Biochemist: What is the target, and where is its site?

Structural biologist: It is a DUF6455 domain-containing protein from an unclassified Mesorhizobium, possibly just one domain. The site is mostly helical, with a largely hydrophobic stretch near the N-terminus and a more polar one further along.

Biochemist: The target sequence is: MTFLDYLISVDARTALMGRMMQKLGVDRQLKVIADHAAVTNRAVDRCRSCGHQDECSTWLDQHLQADDPPDYCRNRDLIARLQHAAGRQ

The starting minibinder, 75 residues long, is: QLLSRKEASLIIKRFIKERLSPKDPMVQKMAKEQLGIPADSEKGFNIFIDYKIDKYFNALVEFAKSKGVPINYQN

Modelled complex:
Amino acid sequence: MTFLDYLISVDARTALMGRMMQKLGVDRQLKVIADHAAVTNRAVDRCRSCGHQDECSTWLDQHLQADDPPDYCRNRDLIARLQHAAGRQ
Amino acid sequence: QLLSRKEASLIIKRFIKERLSPKDPMVQKMAKEQLGIPADSEKGFNIFIDYKIDKYFNALVEFAKSKGVPINYQN
């Protein structure tokens, strides 16, 4: 695996995470919290280790709106905290 | 010996520059799509690399270590 191939694969997982955060209404909240870079790094790592990328992609395509992530999403607790901090999710 | 985040980032930046070219069409595409910048200049390429290091630091450390780069870093 070349470095470029690796970078492309990490980008694809991170884009999937970004779609999830946006769909659940927390993409802006993630950018404004303290330590957002460290929180984002850990969230990316959880998504990289997730074996459900195809399921996640399909779920995102099939749901126009959602209040909760799929049960397998390893960022469930982070998303719930961000929704609570936003106060209207 | 444990490295700081900054020391590790400099090693990662050197690692990336050895393996990516600013003239690579995929690098240019990524920089345009994700940052709205041209990556075919030294300035644009450095902005792109710094963005990736900030966003994907742990992933990049792990890949560099898998290629034999000695990085002793711990969050």
């Amino acid at each position: 695996m070349t470095f470029l191939d690796y970078l492309i694969s990490v980008d694809a997982r991170t884009a999937l995470m970004g779609r999830m955060m946006q769909k659940l209404g927390v993409d802006r909240q993630l950018k404004v919290i303290a330590d957002h870079a460290a929180v984002t790094n850990r969230a990316v790592d959880r998504c990289r280790s997730c074996g459900h990328q195809d399921e996640c992609s399909t779920w995102l395509d099939q749901h126009l709106q959602a209040d909760d992530p799929p049960d397998y999403c390893r960022n469930r607790d982070l998303i719930a905290r961000l929704q609570h901090a936003a106060g209207r999710q | 010996q444990l490295l700081s985040r900054k020391e590790a980032s400099l090693i990662i930046k050197r690692f990336i520059k050895e393996r990516l070219s600013p003239k690579d069409p995929m690098v240019q595409k990524m920089a345009k799509e994700q940052l709205g910048i041209p990556a075919d200049s030294e300035k644009g390429f450095n902005i792109f690399i710094d963005y990736k290091i900030d966003k994907y630091f742990n992933a990049l450390v792990e890949f560099a270590k898998s290629k034999g780069v000695p990085i002793n870093y711990q969050n």

Structural biologist: All the structures and outcomes here are model predictions, untested by experiment. Substitutions are always in the binder, and each mutant is built on the running best and compared with it.

Biochemist: Take D54S/Y56I. Binder Asp54 makes a backbone hydrogen bond with target Asn41. Tyr56, in a binder loop, lies against target Leu7, Val10, Asp11, Thr14 and Val44, hydrogen-bonding to Asp11 and Thr14.

Structural biologist: The predicted loss is large, with no reliable binding arrangement. Isoleucine lacks tyrosine's reach and hydroxyl, a plausible cause, though Ser54 may contribute.

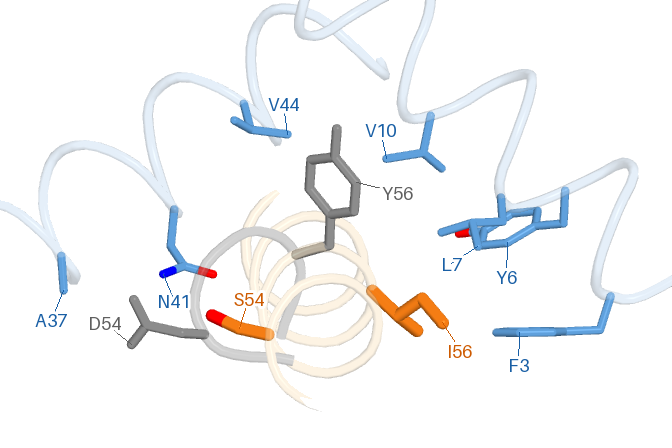
D54S/Y56I overlaid on the earlier pose near target Leu7, Val10 and Asn41, with old side chains gray, new ones orange and target residues blue. Only one of the repeated predictions is pictured each time, with dashes for its possible hydrogen bonds; only those that persist from model to model count as bonds in the text.

Biochemist: What about M30R/F57L? Met30, in the binder's second helix, touches target Leu7 and Ile8, and binder Phe57 has a backbone hydrogen bond with target Asn41.

Structural biologist: The modelled interface deteriorates sharply, leaving the binder's placement uncertain. Arginine probably puts an unwelcome charge against hydrophobic side chains, but this pair cannot separate the effects.

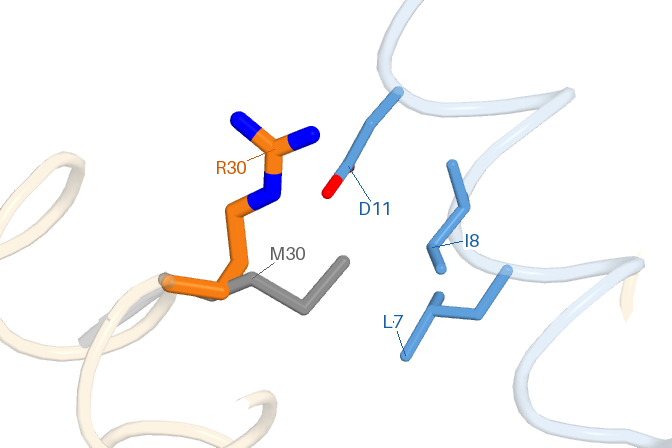
M30R overlaid on the earlier pose, with target Leu7, Ile8 and Asp11.

Biochemist: In F48W/Y56M, Tyr56 changes along with Phe48, which grazes target Leu7 from the binder's third helix.

Structural biologist: This is a much poorer predicted binder, with no dependable pose. Methionine keeps hydrophobic character but gives up the ring and hydroxyl, which may be costly. Tryptophan could also crowd its neighbors.

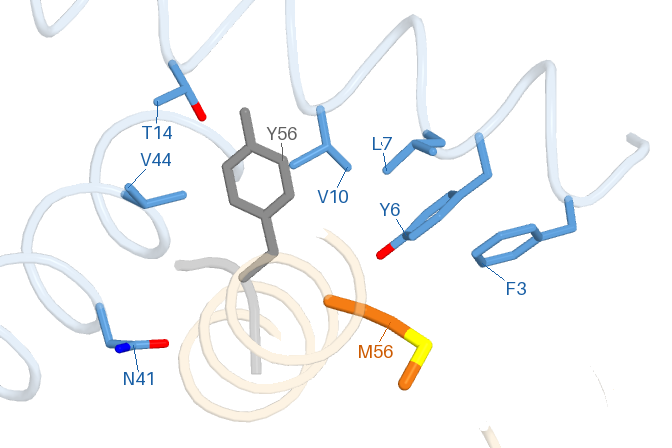
Y56M overlaid on the earlier pose, with target Leu7, Val10, Thr14 and Val44.

Biochemist: And R19Q/F63M? Arg19, in the binder's first helix, rests on target Phe3. Phe63, in its fourth, meets target Phe3 and Tyr6.

Structural biologist: There is a clear predicted loss. Both new residues keep the same partners, so the contacts do not explain it. Perhaps methionine fits those aromatic rings less well than another ring does.

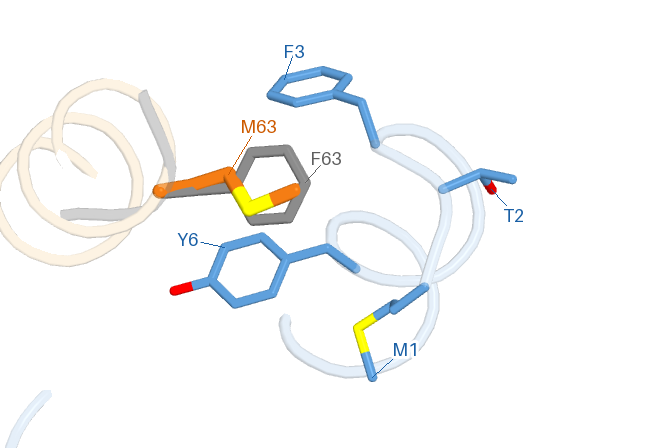
F63M with target Met1, Thr2, Phe3 and Tyr6.

Biochemist: K52Y/F57T changes Phe57, with its backbone bond to target Asn41, and binder Lys52, which leans on target Leu7 and forms a salt bridge with Asp11.

Structural biologist: It is predicted to destabilize the complex severely, and no convincing pose emerges. Tyrosine cannot supply the positive charge, while threonine's branching may disfavor the start of the binder's fourth helix.

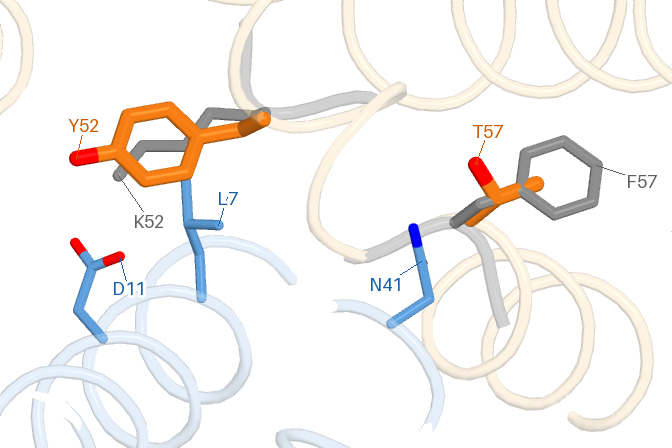
K52Y/F57T overlaid on the earlier pose, with target Leu7, Asp11 and Asn41.

Biochemist: How does D24E/K52H fare? Besides the Asp11 partner Lys52, it replaces Asp24, a binder loop residue that brushes target Leu4.

Structural biologist: The predicted effect is strongly negative. The binder docks differently, with Glu24 hydrogen-bonding to target Tyr6 and His52 against Phe3. Histidine is shorter than lysine and mostly neutral, so the original pose may have lost an anchor.

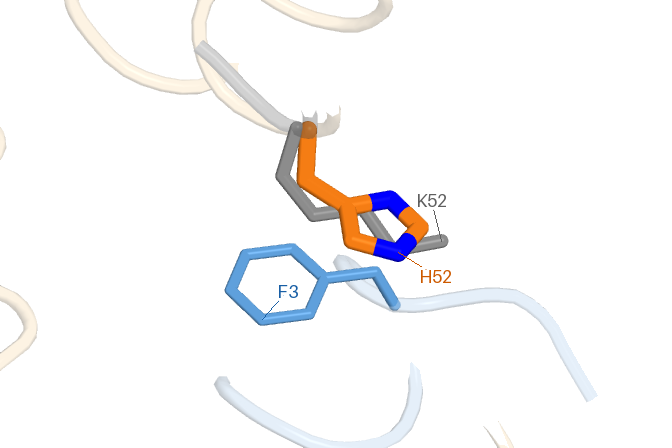
K52H with target Phe3, the old binder overlaid on the new pose.

Biochemist: Consider M26F/F48Y. Met26, in the binder's second helix, contacts target Leu4 and Ile8, while Phe48 only skims Leu7.

Structural biologist: It brings a large predicted loss and no trustworthy arrangement. A rigid ring may not fit where flexible methionine does, or the added hydroxyl at 48 may disturb the packing.

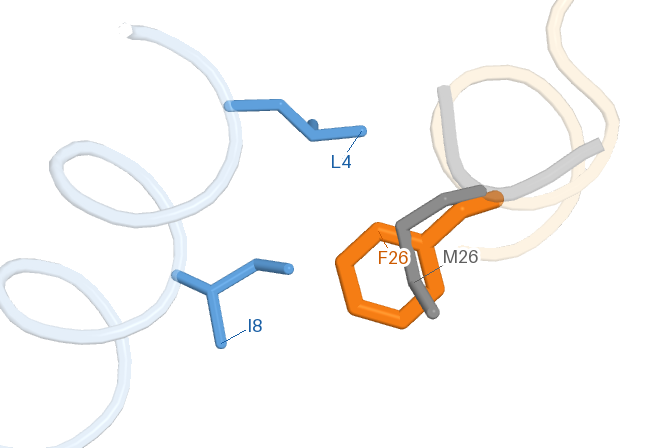
M26F overlaid on the earlier pose, with target Leu4 and Ile8.

Biochemist: What happens with K55R/F57L? Binder Lys55 lightly touches target Thr14 and Asn41, and Phe57 has its backbone bond with Asn41.

Structural biologist: The modelled interface improves, and both substitutions enter the running best. Arg55 also brushes target Thr40 and Val44, and Leu57 keeps the backbone bond. Binder Arg5 now meets target Ala37, Asn58 gains a backbone bond with Asn41, and Phe63 reaches Thr2, although Tyr56 loses its hydrogen bond to Thr14. Arginine's longer reach may help, but neither substitution is isolated. Leucine being acceptable here points toward Arg30 as the problem in M30R/F57L.

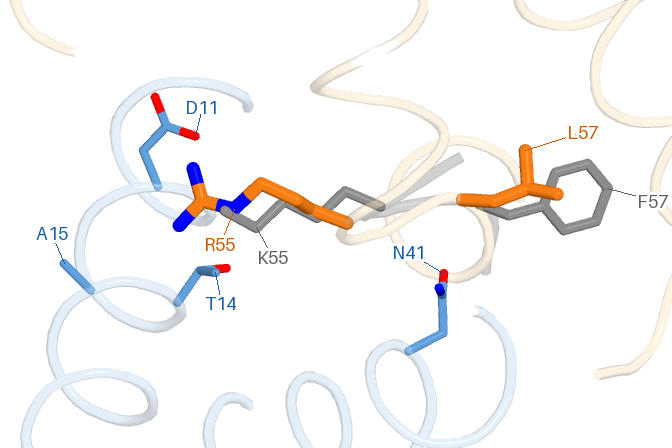
K55R/F57L with target Asp11, Thr14, Ala15 and Asn41.

Biochemist: On that background, K52Y/E62V replaces Lys52, which pairs with target Asp11, and binder Glu62, which pairs with target Arg48.

Structural biologist: The result is a far poorer predicted binder that cannot be placed reliably. Neither new side chain can form a salt bridge, so lost charge pairing is a likely reason.

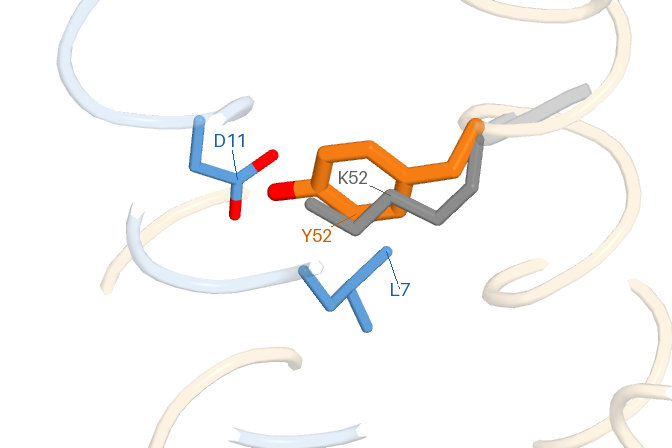
K52Y overlaid on the earlier pose, with target Leu7 and Asp11.

Biochemist: And R55Q/F63L? Binder Arg55 grazes target Thr14, Thr40, Asn41 and Val44, while Phe63 sits against Thr2, Phe3 and Tyr6.

Structural biologist: The modelled interface deteriorates greatly, and the pose becomes uncertain. Glutamine removes charge and length, and leucine removes an aromatic ring. Either could matter.

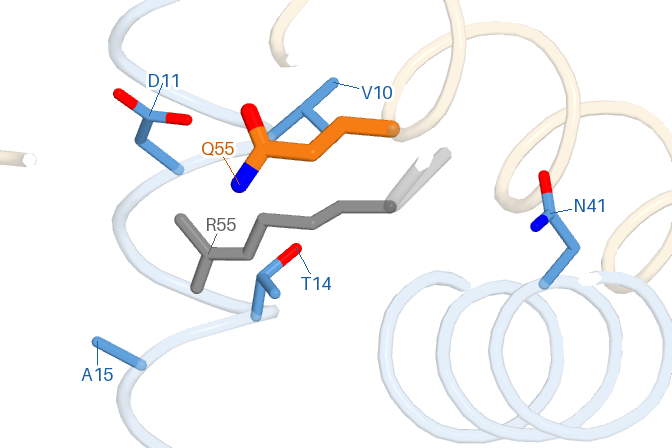
R55Q overlaid on the earlier pose, with target Asp11, Thr14 and Asn41.

Biochemist: Y56M/K67V alters binder Lys67, which just reaches target Met1, and Tyr56, which covers target Leu7, Val10, Asp11 and Thr14 and hydrogen-bonds to Asp11.

Structural biologist: The predicted effect is heavily negative, with no settled pose. Lys67 is peripheral, and Y56M has now fared badly with different companions, so losing the tyrosine is the likelier cause.

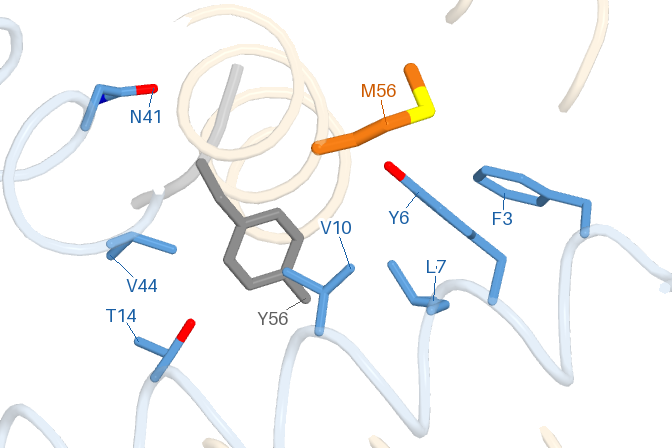
Y56M overlaid on the earlier pose, with target Tyr6, Leu7, Val10 and Thr14.

Biochemist: What of D54L/F63Y? Binder Asp54 has its backbone bond with target Asn41, and Phe63 touches Thr2, Phe3 and Tyr6.

Structural biologist: It is predicted to stabilize the complex, and both substitutions join the running best. Tyr63 keeps the ring contacts and adds hydrogen bonds to the backbone of target Met1 and Phe3. Leu54 retains the Asn41 bond, and binder Met30 gains contact with target Asp11. The new hydroxyl is an attractive explanation, though Leu54 may share the credit.

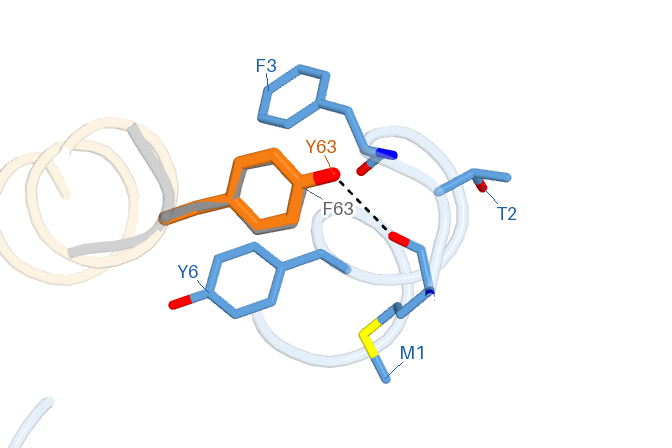
F63Y with target Met1, Thr2, Phe3 and Tyr6.

Biochemist: N58T/Y63M changes that tyrosine and binder Asn58, which has a backbone bond with target Asn41 and both touches and hydrogen-bonds to Asp45.

Structural biologist: A large predicted loss follows, without a credible pose. Methionine offers neither ring nor hydroxyl to the target's N-terminus, and the shorter threonine may not reach Asp45.

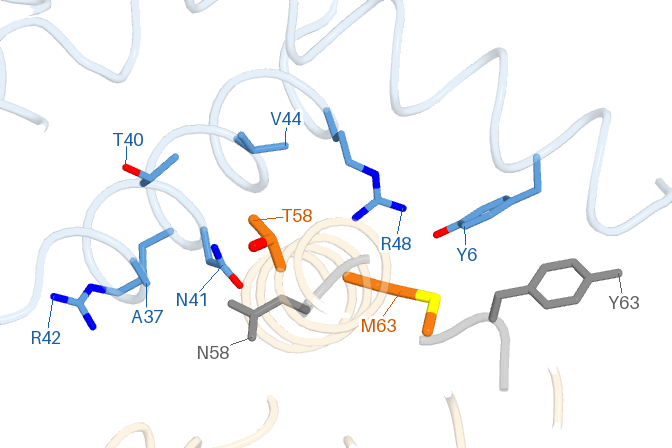
N58T/Y63M overlaid on the earlier pose, with target Tyr6, Asn41, Val44 and Arg48.

Biochemist: How about R5Y/K52V? Arg5, in the binder's first helix, now rests on target Ala37 and hydrogen-bonds to Asn41. Lys52 still pairs with Asp11.

Structural biologist: This is predicted to destabilize the complex greatly. Tyr5 makes no consistent target contact, and Val52 only grazes Leu7. Binder Gln34 also loses its hydrogen bond to target Asp11, and Arg55 its packing against Thr14. Every replacement of Lys52 has accompanied a large loss, suggesting that its charge matters, although none comes alone.

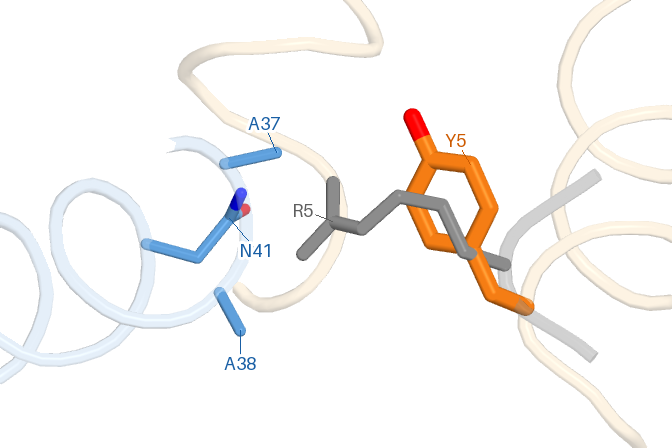
R5Y with target Ala37, Ala38 and Asn41.

Biochemist: In I16F/A59M, binder Ile16 contacts target Phe3. Ala59, in the binder's fourth helix, nestles against target Tyr6, Val10 and Arg48, with a backbone hydrogen bond to Tyr6.

Structural biologist: The modelled interface deteriorates severely, and no reliable pose remains. Alanine's snug position probably has no room for methionine, and Phe16 may crowd target Phe3.

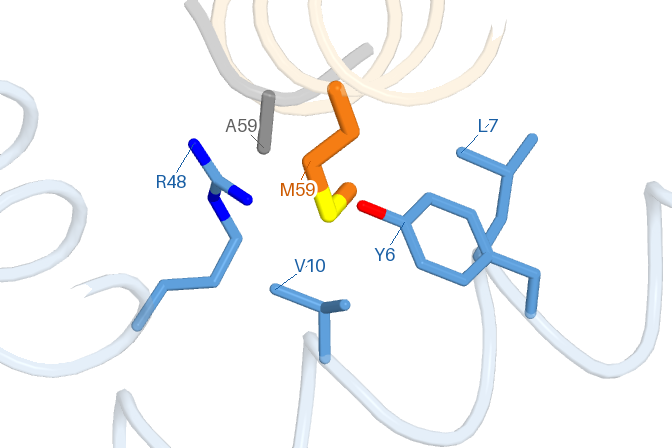
A59M with target Tyr6, Leu7, Val10 and Arg48.

Biochemist: And R55E/Y63L? Binder Arg55 now lies against target Thr14 and has a backbone bond with Asn41. Tyr63 contacts Thr2, Phe3 and Tyr6 and hydrogen-bonds to the N-terminal backbone.

Structural biologist: It is a much poorer predicted binder and docks differently. Glu55 has no persistent target partner, and Leu63 moves to Leu7 and Ile8. Glutamate may be repelled by target Asp11, while leucine cannot reproduce tyrosine's ring or hydrogen bonds.

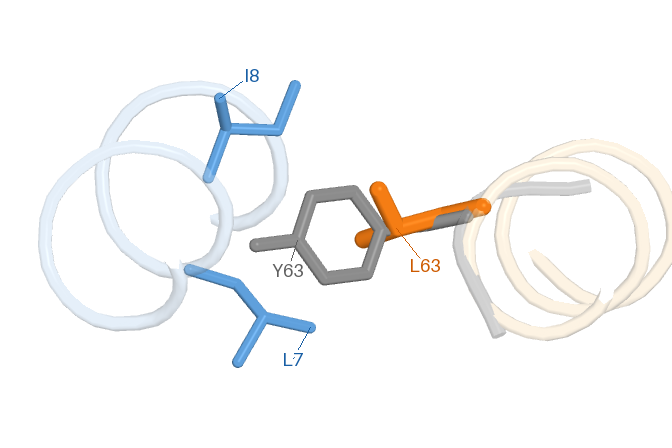
Y63L with target Leu7 and Ile8, the old binder overlaid on the new pose.

Biochemist: Which design is best overall?

Structural biologist: The one carrying D54L/K55R/F57L/F63Y, a far better predicted binder than the start, with a confidently modelled interface. Its sequence is: QLLSRKEASLIIKRFIKERLSPKDPMVQKMAKEQLGIPADSEKGFNIFIDYKILRYLNALVEYAKSKGVPINYQN

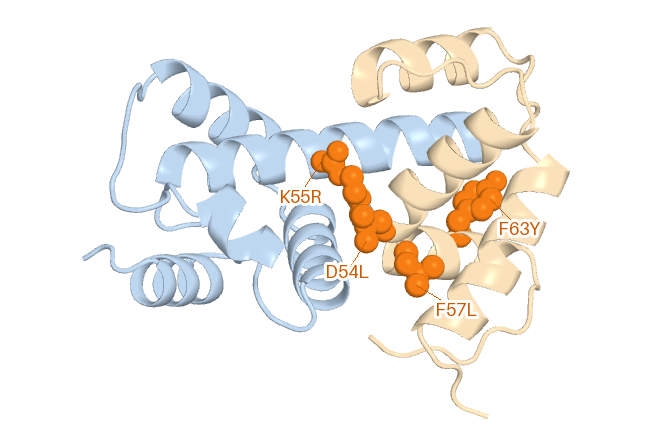
The whole final complex, with the target pale blue, the binder pale orange and side chains that differ from the start as orange spheres.

Biochemist: What does this target want from a binder?

Structural biologist: The predictions favor nonpolar cover for target Phe3, Leu4, Leu7 and Ile8, supplied by binder Phe15, Ile16, Leu20, Met26, Met30, Phe48 and Leu60. They favor tyrosines at binder positions 56 and 63, where a ring can lie against the target while a hydroxyl reaches Asp11 or the N-terminal backbone, and a small residue at 59.

Around that core, they favor complementary polar groups: binder Lys52 and Gln34 for target Asp11, Glu62 for Arg48, Asn58 for Asp45, and Arg5 for Asn41. Target Asn41 also makes backbone hydrogen bonds with binder positions 54, 55, 57 and 58. Leucine is accommodated at 54 and 57, and a long, positive side chain appears to suit 55.

They disfavor losing the ring at 56 or 63, removing the positive charge at 52 or 55, placing a charge at 30, and adding bulk at 16, 26, 48 or 59. Because the substitutions all come in pairs, each single-position preference remains an inference.